Student: The target is a YbaB/EbfC family DNA-binding protein from Agrococcus.

Target sequence: MSKKTGEAATNKAQELVRAQLADAKTEAFVDDGMLFLTATIERDGEELAASHAYTLDSMRPEELATAARDVANRVLQQLQSRD

Starting nanobody, numbered sequentially: QVQLVESGGGLVQAGGSLRLSCAASGRTSSIAAMGWFRQAQGKEREFVATIYIRNGFTYYTNSVKGRFTISRDDATNTVYLQMNSLKPEDTAIYYCAARRPSFSYWFDDEDDYDYWGQGTQVTVSS

The predicted pose of the binder on its target:
Amino acid sequence: MSKKTGEAATNKAQELVRAQLADAKTEAFVDDGMLFLTATIERDGEELAASHAYTLDSMRPEELATAARDVANRVLQQLQSRD
Amino acid sequence: QVQLVESGGGLVQAGGSLRLSCAASGRTSSIAAMGWFRQAQGKEREFVATIYIRNGFTYYTNSVKGRFTISRDDATNTVYLQMNSLKPEDTAIYYCAARRPSFSYWFDDEDDYDYWGQGTQVTVSS
């Protein structure tokens, strides 16, 4: 995995998560051929988060969008289950 | 093919500390991540912490951040959970879990973990 390719995937993943969960703190990095993606929100002093890693070399642009949506949705599911 | 054995549980007063250990044996070279889950009486088992073996990435459930630390001793295939500032709500059976390499990992999803220990009881009295 080239450093430039990893930075592009990281930036795109963060952008896509924030598009679906705007107030989320998003951390992303590439290591060991994987994209590690963590999304976190705070509600009422409680932090809700989800973290997932994906094999980057086989991921197409539409799969990256799906991965970002999945992480954001997992955070949202935690928030909804509180209600 | 992989066996996990927890130790270090016990009774401790609120505010105290314990360190749990999880020793892995068997085909340990196939382990990609190891972590801890816990189950309080009458509740569903919940994620506590995990460590990805090759790069040391750690992830914690919110209620233990700043109080618990997961770590690994590469030489002994042992993972530790250092639990500080313990609270009565930390009382549970703590399970060690491990998983093989995969295309993707949900670090906090117990269904993504392939191997499980038998558990060790942690009881925090007020």
């Amino acid at each position: 995995m080239s450093k430039k390719t990893g930075e592009a995937a990281t930036n795109k993943a963060q952008e896509l998560v924030r598009a679906q969960l705007a107030d989320a703190k998003t951390e992303a990095f590439v290591d060991d051929g994987m994209l590690f993606l963590t999304a976190t929100i705070e509600r009422d002093g409680e932090e809700l988060a989800a973290s997932h890693a994906y094999t980057l070399d086989s991921m197409r642009p539409e799969e990256l969008a799906t991965a970002a949506r999945d992480v954001a949705n997992r955070v949202l599911q935690q928030l909804q289950s509180r209600d | 093919q992989v066996q996990l054995v927890e130790s270090g549980g016990g009774l401790v007063q609120a505010g105290g500390s314990l360190r749990l250990s999880c020793a892995a044996s068997g085909r340990t070279s196939s382990i990609a991540a190891m972590g801890w889950f816990r189950q309080a009486q009458g509740k569903e088992r919940e994620f506590v912490a995990t460590i990805y073996i090759r790069n040391g990435f750690t992830y914690y459930t919110n209620s233990v951040k700043g109080r618990f630390t997961i770590s690994r001793d590469d030489a002994t295939n042992t993972v530790y959970l250092q639990m500080n500032s313990l609270k009565p709500e930390d009382t549970a059976i703590y399970y060690c879990a491990a998983r093989r390499p995969s295309f993707s990992y949900w670090f906090d999803d117990e269904d993504d973990y392939d191997y499980w220990g038998q558990g060790t009881q942690v009881t925090v009295s007020s």

Tutor: Every structure and binding change here comes from computational prediction, not measurement.

Student: The binder's Phe57, in CDR2, rests on target Phe29 and Phe36. In CDR3, Phe103 packs against and hydrogen-bonds to target Thr55, and Asp109 grazes Arg74. Does F57Y/F103M/D109E improve binding, or is it a liability?

Tutor: It's a predicted liability, with no reliable binding arrangement. The added hydroxyl at 57 may suit that nonpolar patch poorly, but any of the three could be responsible.

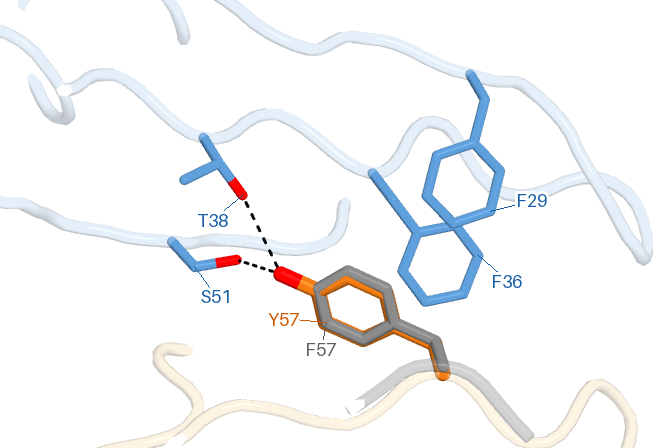
F57Y near target Phe29 and Phe36, with the old side chain gray, the new one orange and target residues blue. These views use one predicted model apiece and draw its polar contacts as dashes; the discussion ignores those that don't recur across predictions.

Student: The binder's Asn55, in CDR2, hydrogen-bonds to target Asp31. What's the likely effect of N55V/F57H, which also replaces that Phe57 ring?

Tutor: Likely a loss in binding, and the placement is uncertain. Valine's side chain cannot hydrogen-bond, and histidine is a more polar partner for the target's phenylalanines.

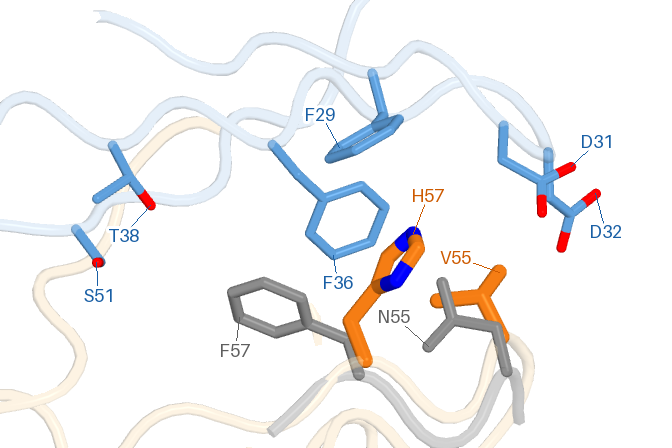
N55V/F57H beside target Phe29, Asp31 and Phe36.

Student: In CDR3, Ser104 hydrogen-bonds to target His52, while Tyr105 touches Met34 and pairs its backbone with Ala53. Is S104R/Y105F an upgrade or a downgrade?

Tutor: A predicted upgrade, making it the best design so far. Arg104 lies against target His52 and Tyr54 and forms a salt bridge with Asp70, while Phe105 keeps the backbone pairing. Arginine's reach and charge may outweigh the loss of binder Tyr52's contact with target Asp32, though the two mutations share the credit.

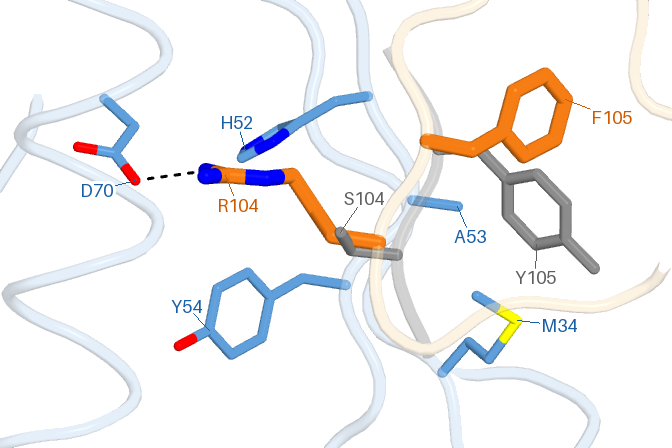
S104R/Y105F with target Met34, His52, Ala53, Tyr54 and Asp70.

Student: On that design, Phe103 lies against target Tyr54 and Thr55, and the binder's Asp108 and Asp109 both form salt bridges with Arg74. Any binding penalty from F103L/D108E/D109N?

Tutor: Yes, a large predicted penalty, with no convincing complex. Removing one charge and lengthening the other acid may disturb the pairing with Arg74, and leucine loses the ring as well.

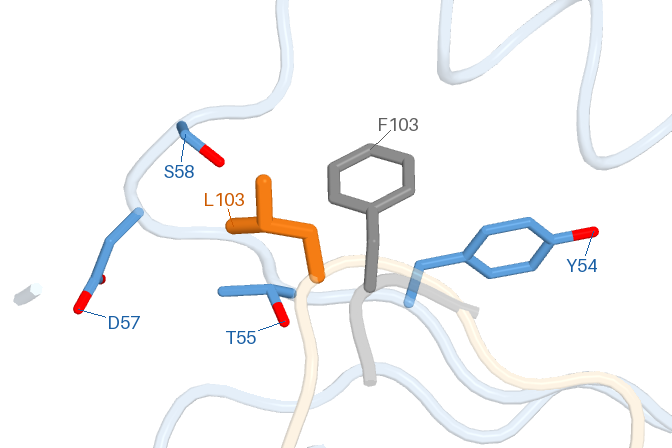
F103L near target Tyr54 and Thr55.

Student: The binder's Phe107 sits on target Phe36, Ser51, His52 and Ala53, and pairs its backbone with Ser51. What's the verdict on F107E/D108N, which also alters an Arg74 partner?

Tutor: Unfavorable: much weaker predicted binding, and no dependable fit. Burying a charge against Phe36 and Ala53 would probably be costly, while asparagine cannot keep the salt bridge.

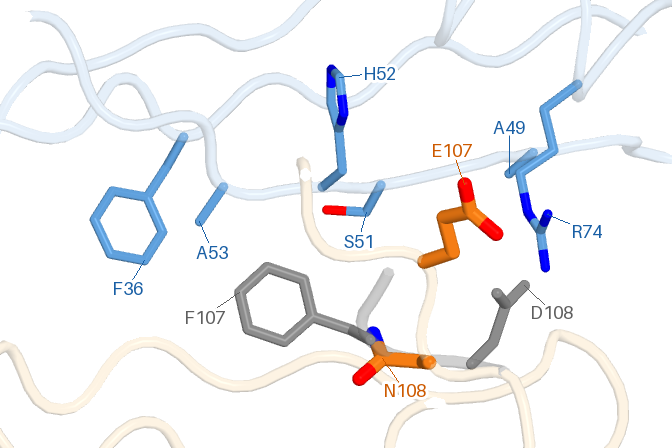
F107E/D108N laid onto the earlier design's pose, near target Phe36, Ser51, Ala53 and Arg74.

Student: The binder's Trp106 spans target Ser51 and His52 on a strand, and Asp70, Val71 and Arg74 on a helix. Does N55L/W106H, which also replaces the Asp31 partner, help or hurt?

Tutor: It's predicted to hurt badly, leaving the binder without a clear position. Leucine cannot hydrogen-bond to Asp31, and histidine may cover too little of the space between strand and helix.

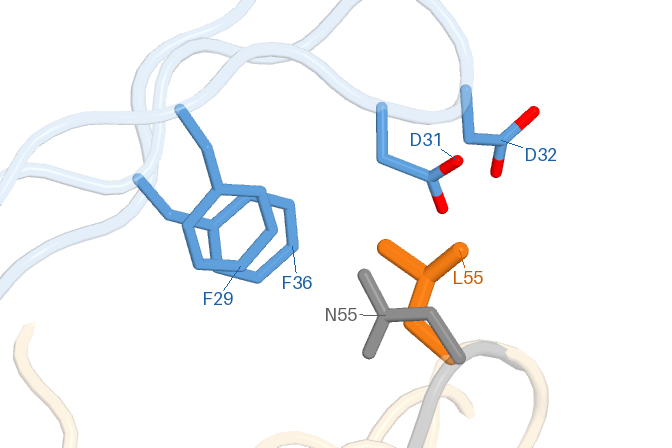
N55L laid onto the earlier design's pose, beside target Asp31 and Asp32.

Student: What's the likely effect of F57V/F105Y/W106I? The binder's Phe57 covers the target's phenylalanines, Phe105 pairs with Ala53, and Trp106 spans strand and helix.

Tutor: Likely a steep loss in binding, with no trustworthy arrangement. Tyr105 was accommodated at the start, so I suspect the exchange of broad rings for small branched side chains.

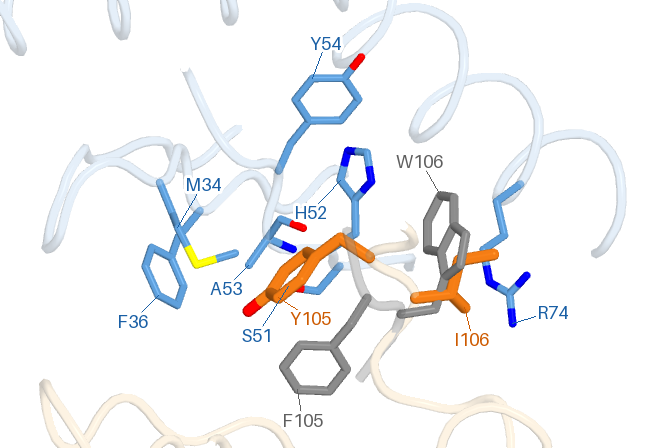
W106I/F105Y laid onto the earlier design's pose, near target Met34, His52, Ala53 and Arg74.

Student: In CDR2, Tyr59 hydrogen-bonds to target Ala49's backbone and touches Ala50 and Ser51. Binder Phe103 still meets Tyr54 and Thr55, and Trp106 the strand and helix. Is Y59F/F103P/W106Y an upgrade or a downgrade?

Tutor: An upgrade in the prediction, and now the best design so far. Tyr106 packs against target His52 and Tyr54 and hydrogen-bonds to Asp70. Phe59 lies along Ala49 to Ser51, and Pro103 keeps the backbone bonds to Thr55, suggesting that a ring like phenylalanine's is dispensable there. Binder Tyr52 regains Asp32, although the salt bridges of Arg104 and Asp109 disappear. Tyr106's hydroxyl may take over at Asp70, but its contribution isn't isolated.

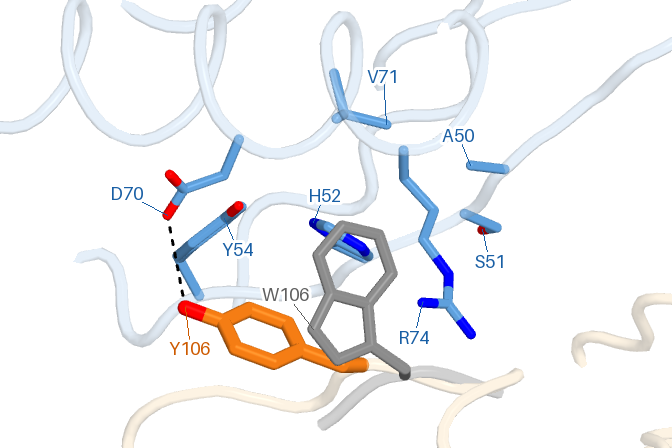
W106Y among target His52, Tyr54, Asp70 and Arg74.

Student: With those kept, binder Phe59 lines the strand, Pro103 bonds to Thr55, and Arg104 leans on target Tyr54. Any binding penalty from F59I/P103I/R104Y?

Tutor: Yes, a heavy one is predicted, and the docking is unresolved. Isoleucine at 59 may cover the strand less well than a flat ring, or the other mutations may reshape CDR3.

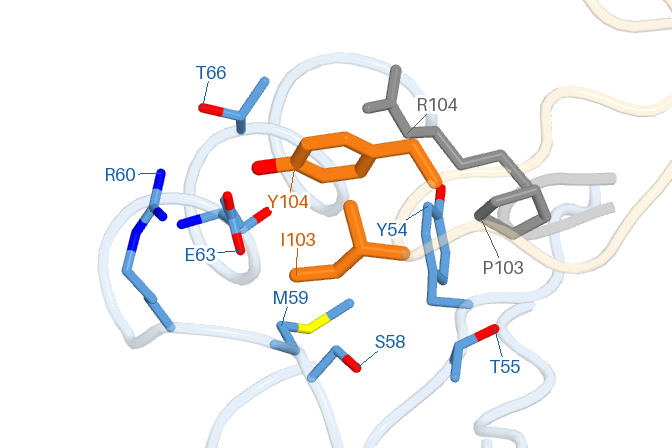
P103I/R104Y near target Tyr54 and Thr55.

Student: Binder Phe57 now touches target Ser51 as well as Phe29 and Phe36, while Ser102 in CDR3 only brushes Met34 and Thr55. What's the verdict on F57W/S102N?

Tutor: Unfavorable: far weaker predicted binding, with no settled placement. Mutants with smaller, larger or more polar residues at 57 all fare worse, suggesting a close fit for phenylalanine, though each carries other mutations.

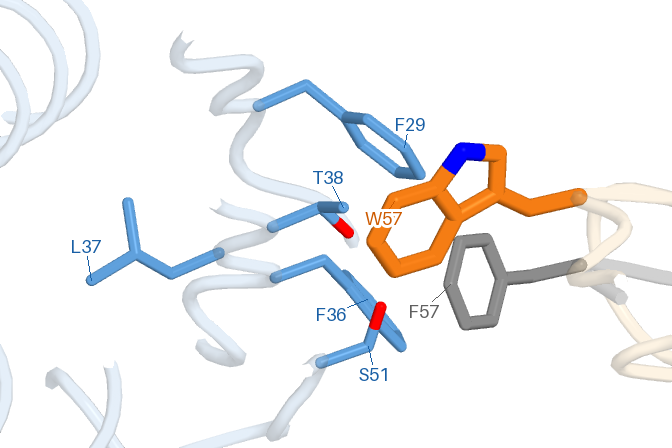
F57W beside target Phe29, Phe36 and Ser51.

Student: Binder Phe105 packs against target Met34 and Ala53, Asn55 bonds to Asp31, and Ser102 is peripheral. Does N55K/S102T/F105H improve binding, or is it a liability?

Tutor: It's a serious predicted liability, yielding no credible complex. Lysine could complement Asp31's charge but may be too long, and histidine may be too polar for Met34 and Ala53.

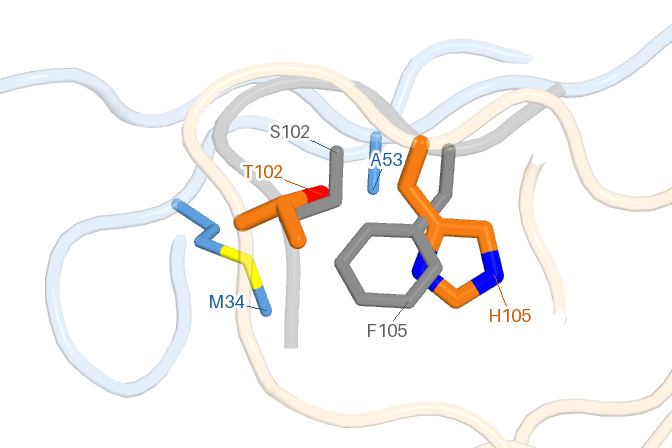
F105H/S102T near target Met34 and Ala53.

Student: Binder Phe59 lies along target Ala49 to Ser51, and Asp112 in CDR3 makes no lasting contact. What's the likely effect of F59Y/D112Y?

Tutor: Likely a large loss in binding. Tyr59 hydrogen-bonds to the backbone of Ala49 and Ala50, and Tyr112 makes no lasting contact either, while binder Tyr52 loses Asp32 and Asp108 stops packing against Arg74. Earlier designs accommodated Tyr59, so these contacts don't explain such a drop.

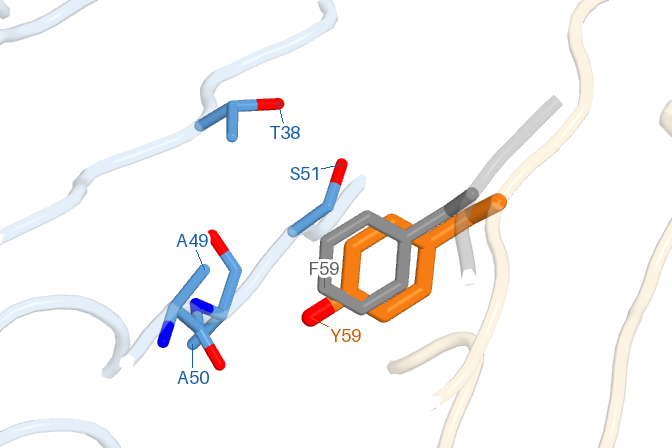
F59Y beside target Thr38, Ala49, Ala50 and Ser51.

Student: N55Y/F107G replaces the binder's Asp31 partner and its ring on target Phe36 and Ala53. Upgrade or downgrade?

Tutor: A major predicted downgrade, without a well-defined fit. Glycine probably leaves a hollow and loosens the backbone that pairs with Ser51, while tyrosine may be too bulky beside Asp31.

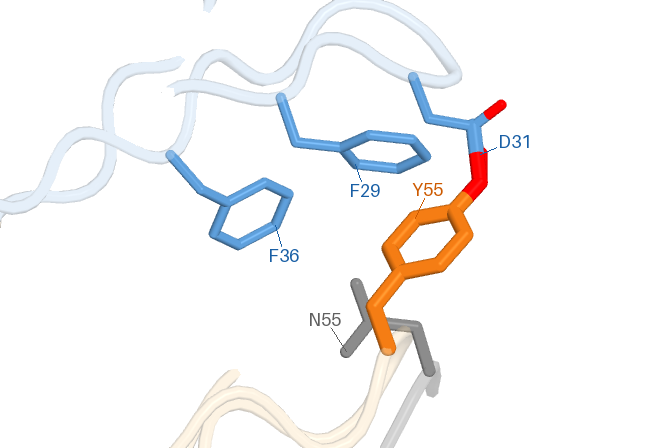
N55Y near target Phe29, Asp31 and Phe36.

Student: In CDR2, Arg54 forms a salt bridge with target Asp32. Binder Tyr106 bonds to Asp70, and Phe107 covers the strands. Any binding penalty from R54S/Y106W/F107A?

Tutor: Yes, a severe predicted penalty, and the placement is doubtful. Earlier designs accommodated Trp106, so losing Arg54's charge or Phe107's ring seems the likelier cause.

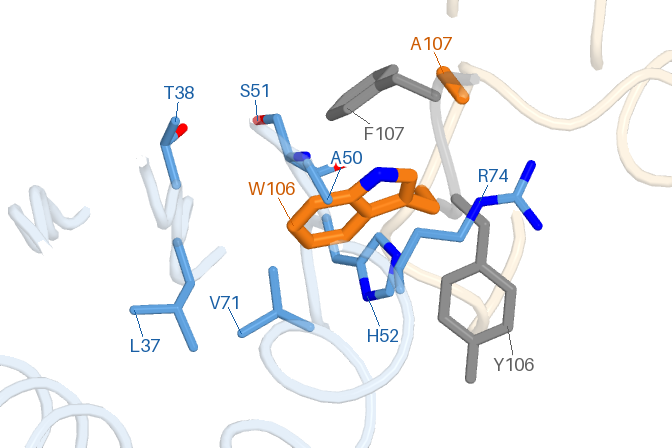
Y106W/F107A laid onto the earlier design's pose, near target Ser51, His52, Val71 and Arg74.

Student: In CDR3, Arg99 has no consistent target contact, while Asp108 holds target Arg74 by a salt bridge and a backbone hydrogen bond. What's the verdict on R99M/D108Q?

Tutor: Favorable: stronger predicted binding, so this becomes the best design so far. Gln108 packs against target Ala50 and Arg74 and hydrogen-bonds to His52 and Ser51's backbone. Binder Asp109 resumes its salt bridge with Arg74, and Phe59 gains Thr38. Glutamine's longer, neutral side chain seems to reach the strand while its neighbor supplies the charge. Met99 makes no steady contact but could contribute indirectly.

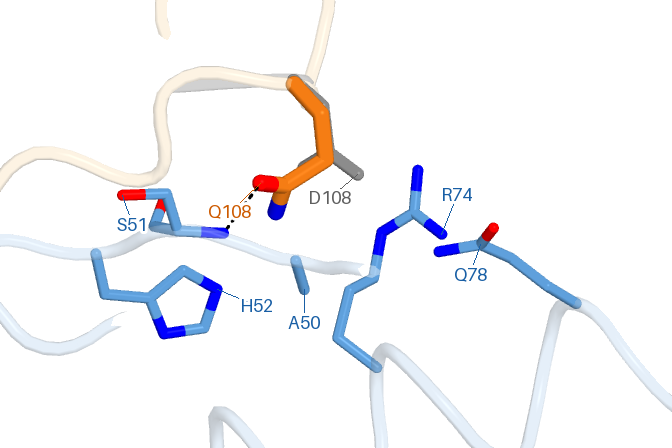
D108Q with target Ala50, Ser51, His52 and Arg74.

Student: From there, does F107R/D109Q help or hurt? Binder Phe107 still covers Phe36 and Ala53, and Asp109 pairs with Arg74.

Tutor: It's predicted to hurt greatly, with no reliable docking. Arginine brings charge to a largely nonpolar patch, and glutamine removes Arg74's remaining acidic partner. Either could be costly.

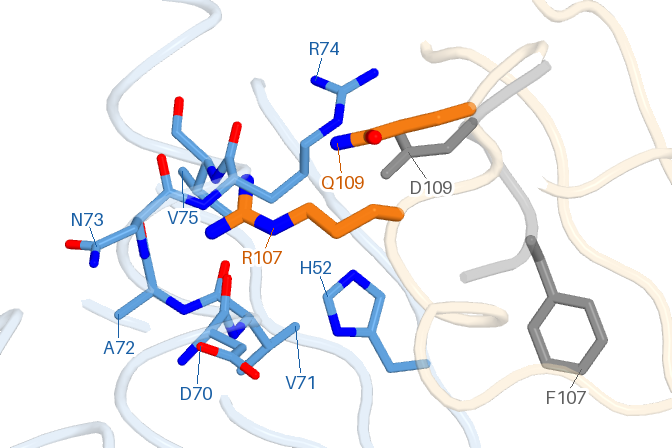
F107R/D109Q laid onto the earlier design's pose, near target His52, Asp70 and Arg74.

Student: Binder Pro103 bonds to target Thr55, Phe107 covers the strands, and Gln108 bonds to Ser51 and His52. What's the likely effect of P103T/F107T/Q108L?

Tutor: Likely a sharp loss in binding, with no clear arrangement. Threonine probably cannot fill Phe107's space, and leucine cannot make glutamine's side-chain hydrogen bonds.

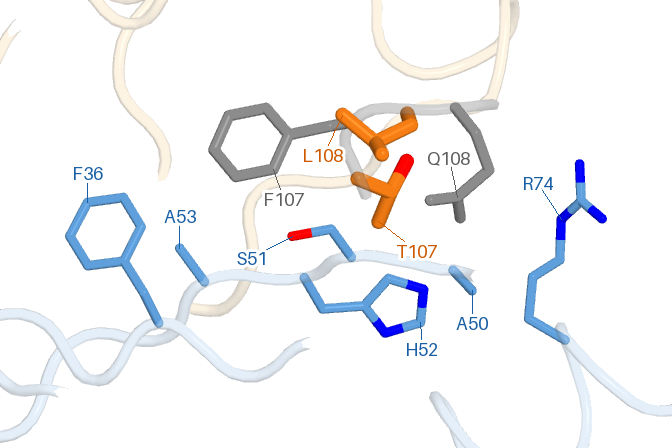
F107T/Q108L laid onto the earlier design's pose, near target Phe36, Ser51, His52 and Arg74.

Student: Binder Arg54 pairs with target Asp32, and Asp109 with Arg74. Is R54Y/D109Q an upgrade or a downgrade?

Tutor: A large predicted downgrade, and the complex is poorly defined. Neither salt bridge can survive these neutral replacements, which plausibly explains it.

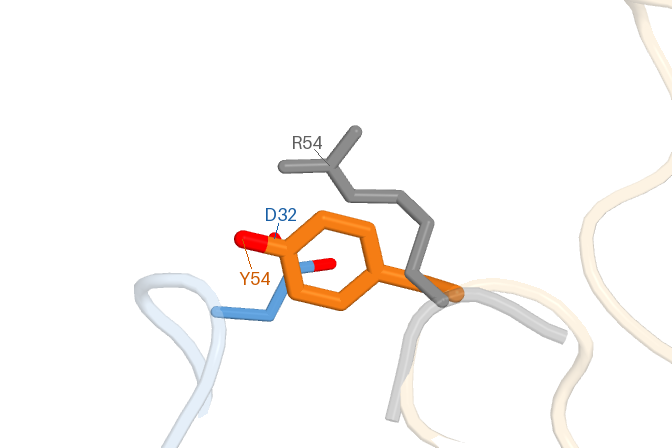
R54Y laid onto the earlier design's pose, beside target Asp32.

Student: Any binding penalty from R54Y/Y106P? Along with the Asp32 partner, it replaces the binder's tyrosine that touches target His52, Tyr54 and Asp70.

Tutor: Yes, a large one is expected, again without a dependable fit. Beyond the lost charge at 54, proline lacks Tyr106's aromatic ring and hydroxyl and may distort the backbone beside the strand.

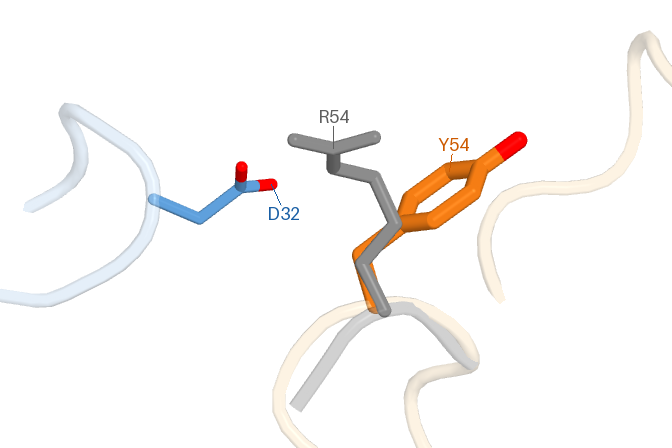
R54Y, from the R54Y/Y106P mutant, laid onto the earlier design's pose beside target Asp32.

Student: Which design is best overall?

Tutor: The one combining S104R/Y105F, Y59F/F103P/W106Y and R99M/D108Q. Its interface is confidently modelled, and its predicted binding is far better than the starting nanobody's.

Final sequence: QVQLVESGGGLVQAGGSLRLSCAASGRTSSIAAMGWFRQAQGKEREFVATIYIRNGFTFYTNSVKGRFTISRDDATNTVYLQMNSLKPEDTAIYYCAAMRPSPRFYFQDEDDYDYWGQGTQVTVSS

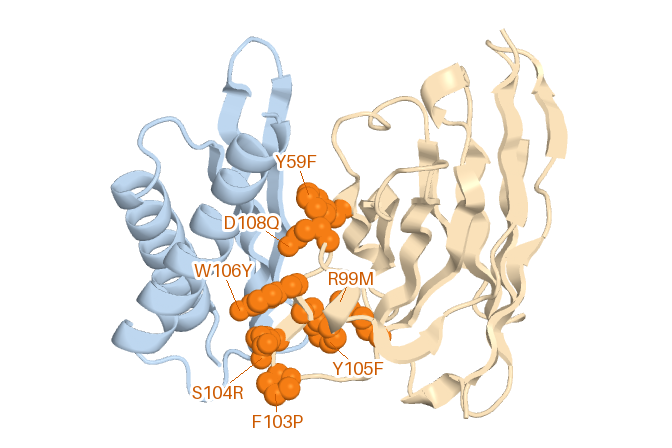
The final complex, with the target pale blue, the binder pale orange and the side chains that differ from the start as orange spheres.

Student: What does this target want from a binder?

Tutor: The predictions favor a CDR3 that pairs its backbone with the target's strand, through binder positions 103, 105 and 107 meeting Thr55, Ala53 and Ser51. They favor phenylalanines on the nearby surface: 57 against Phe29 and Phe36, 59 along Ala49 to Ser51, 105 on Met34, and 107 on Phe36 and Ala53. Proline is accommodated at 103, and Arg104 rests on target Tyr54.

Around that core, they favor matched polar partners: binder Tyr52 and Arg54 for Asp32, Asn55 for Asp31, Tyr106 for Asp70, Gln108 for Ser51 and His52, and Asp109 for Arg74. Framework Asn62 and Lys65 meet target Glu47, though neither is varied here, nor is Tyr52.

They disfavor shrinking or charging Phe107, replacing Phe57 or Asn55, putting a nonaromatic residue at 106, and neutralizing Arg54 or Asp109. Because every mutant combines several mutations, these preferences are inferences from recurring patterns.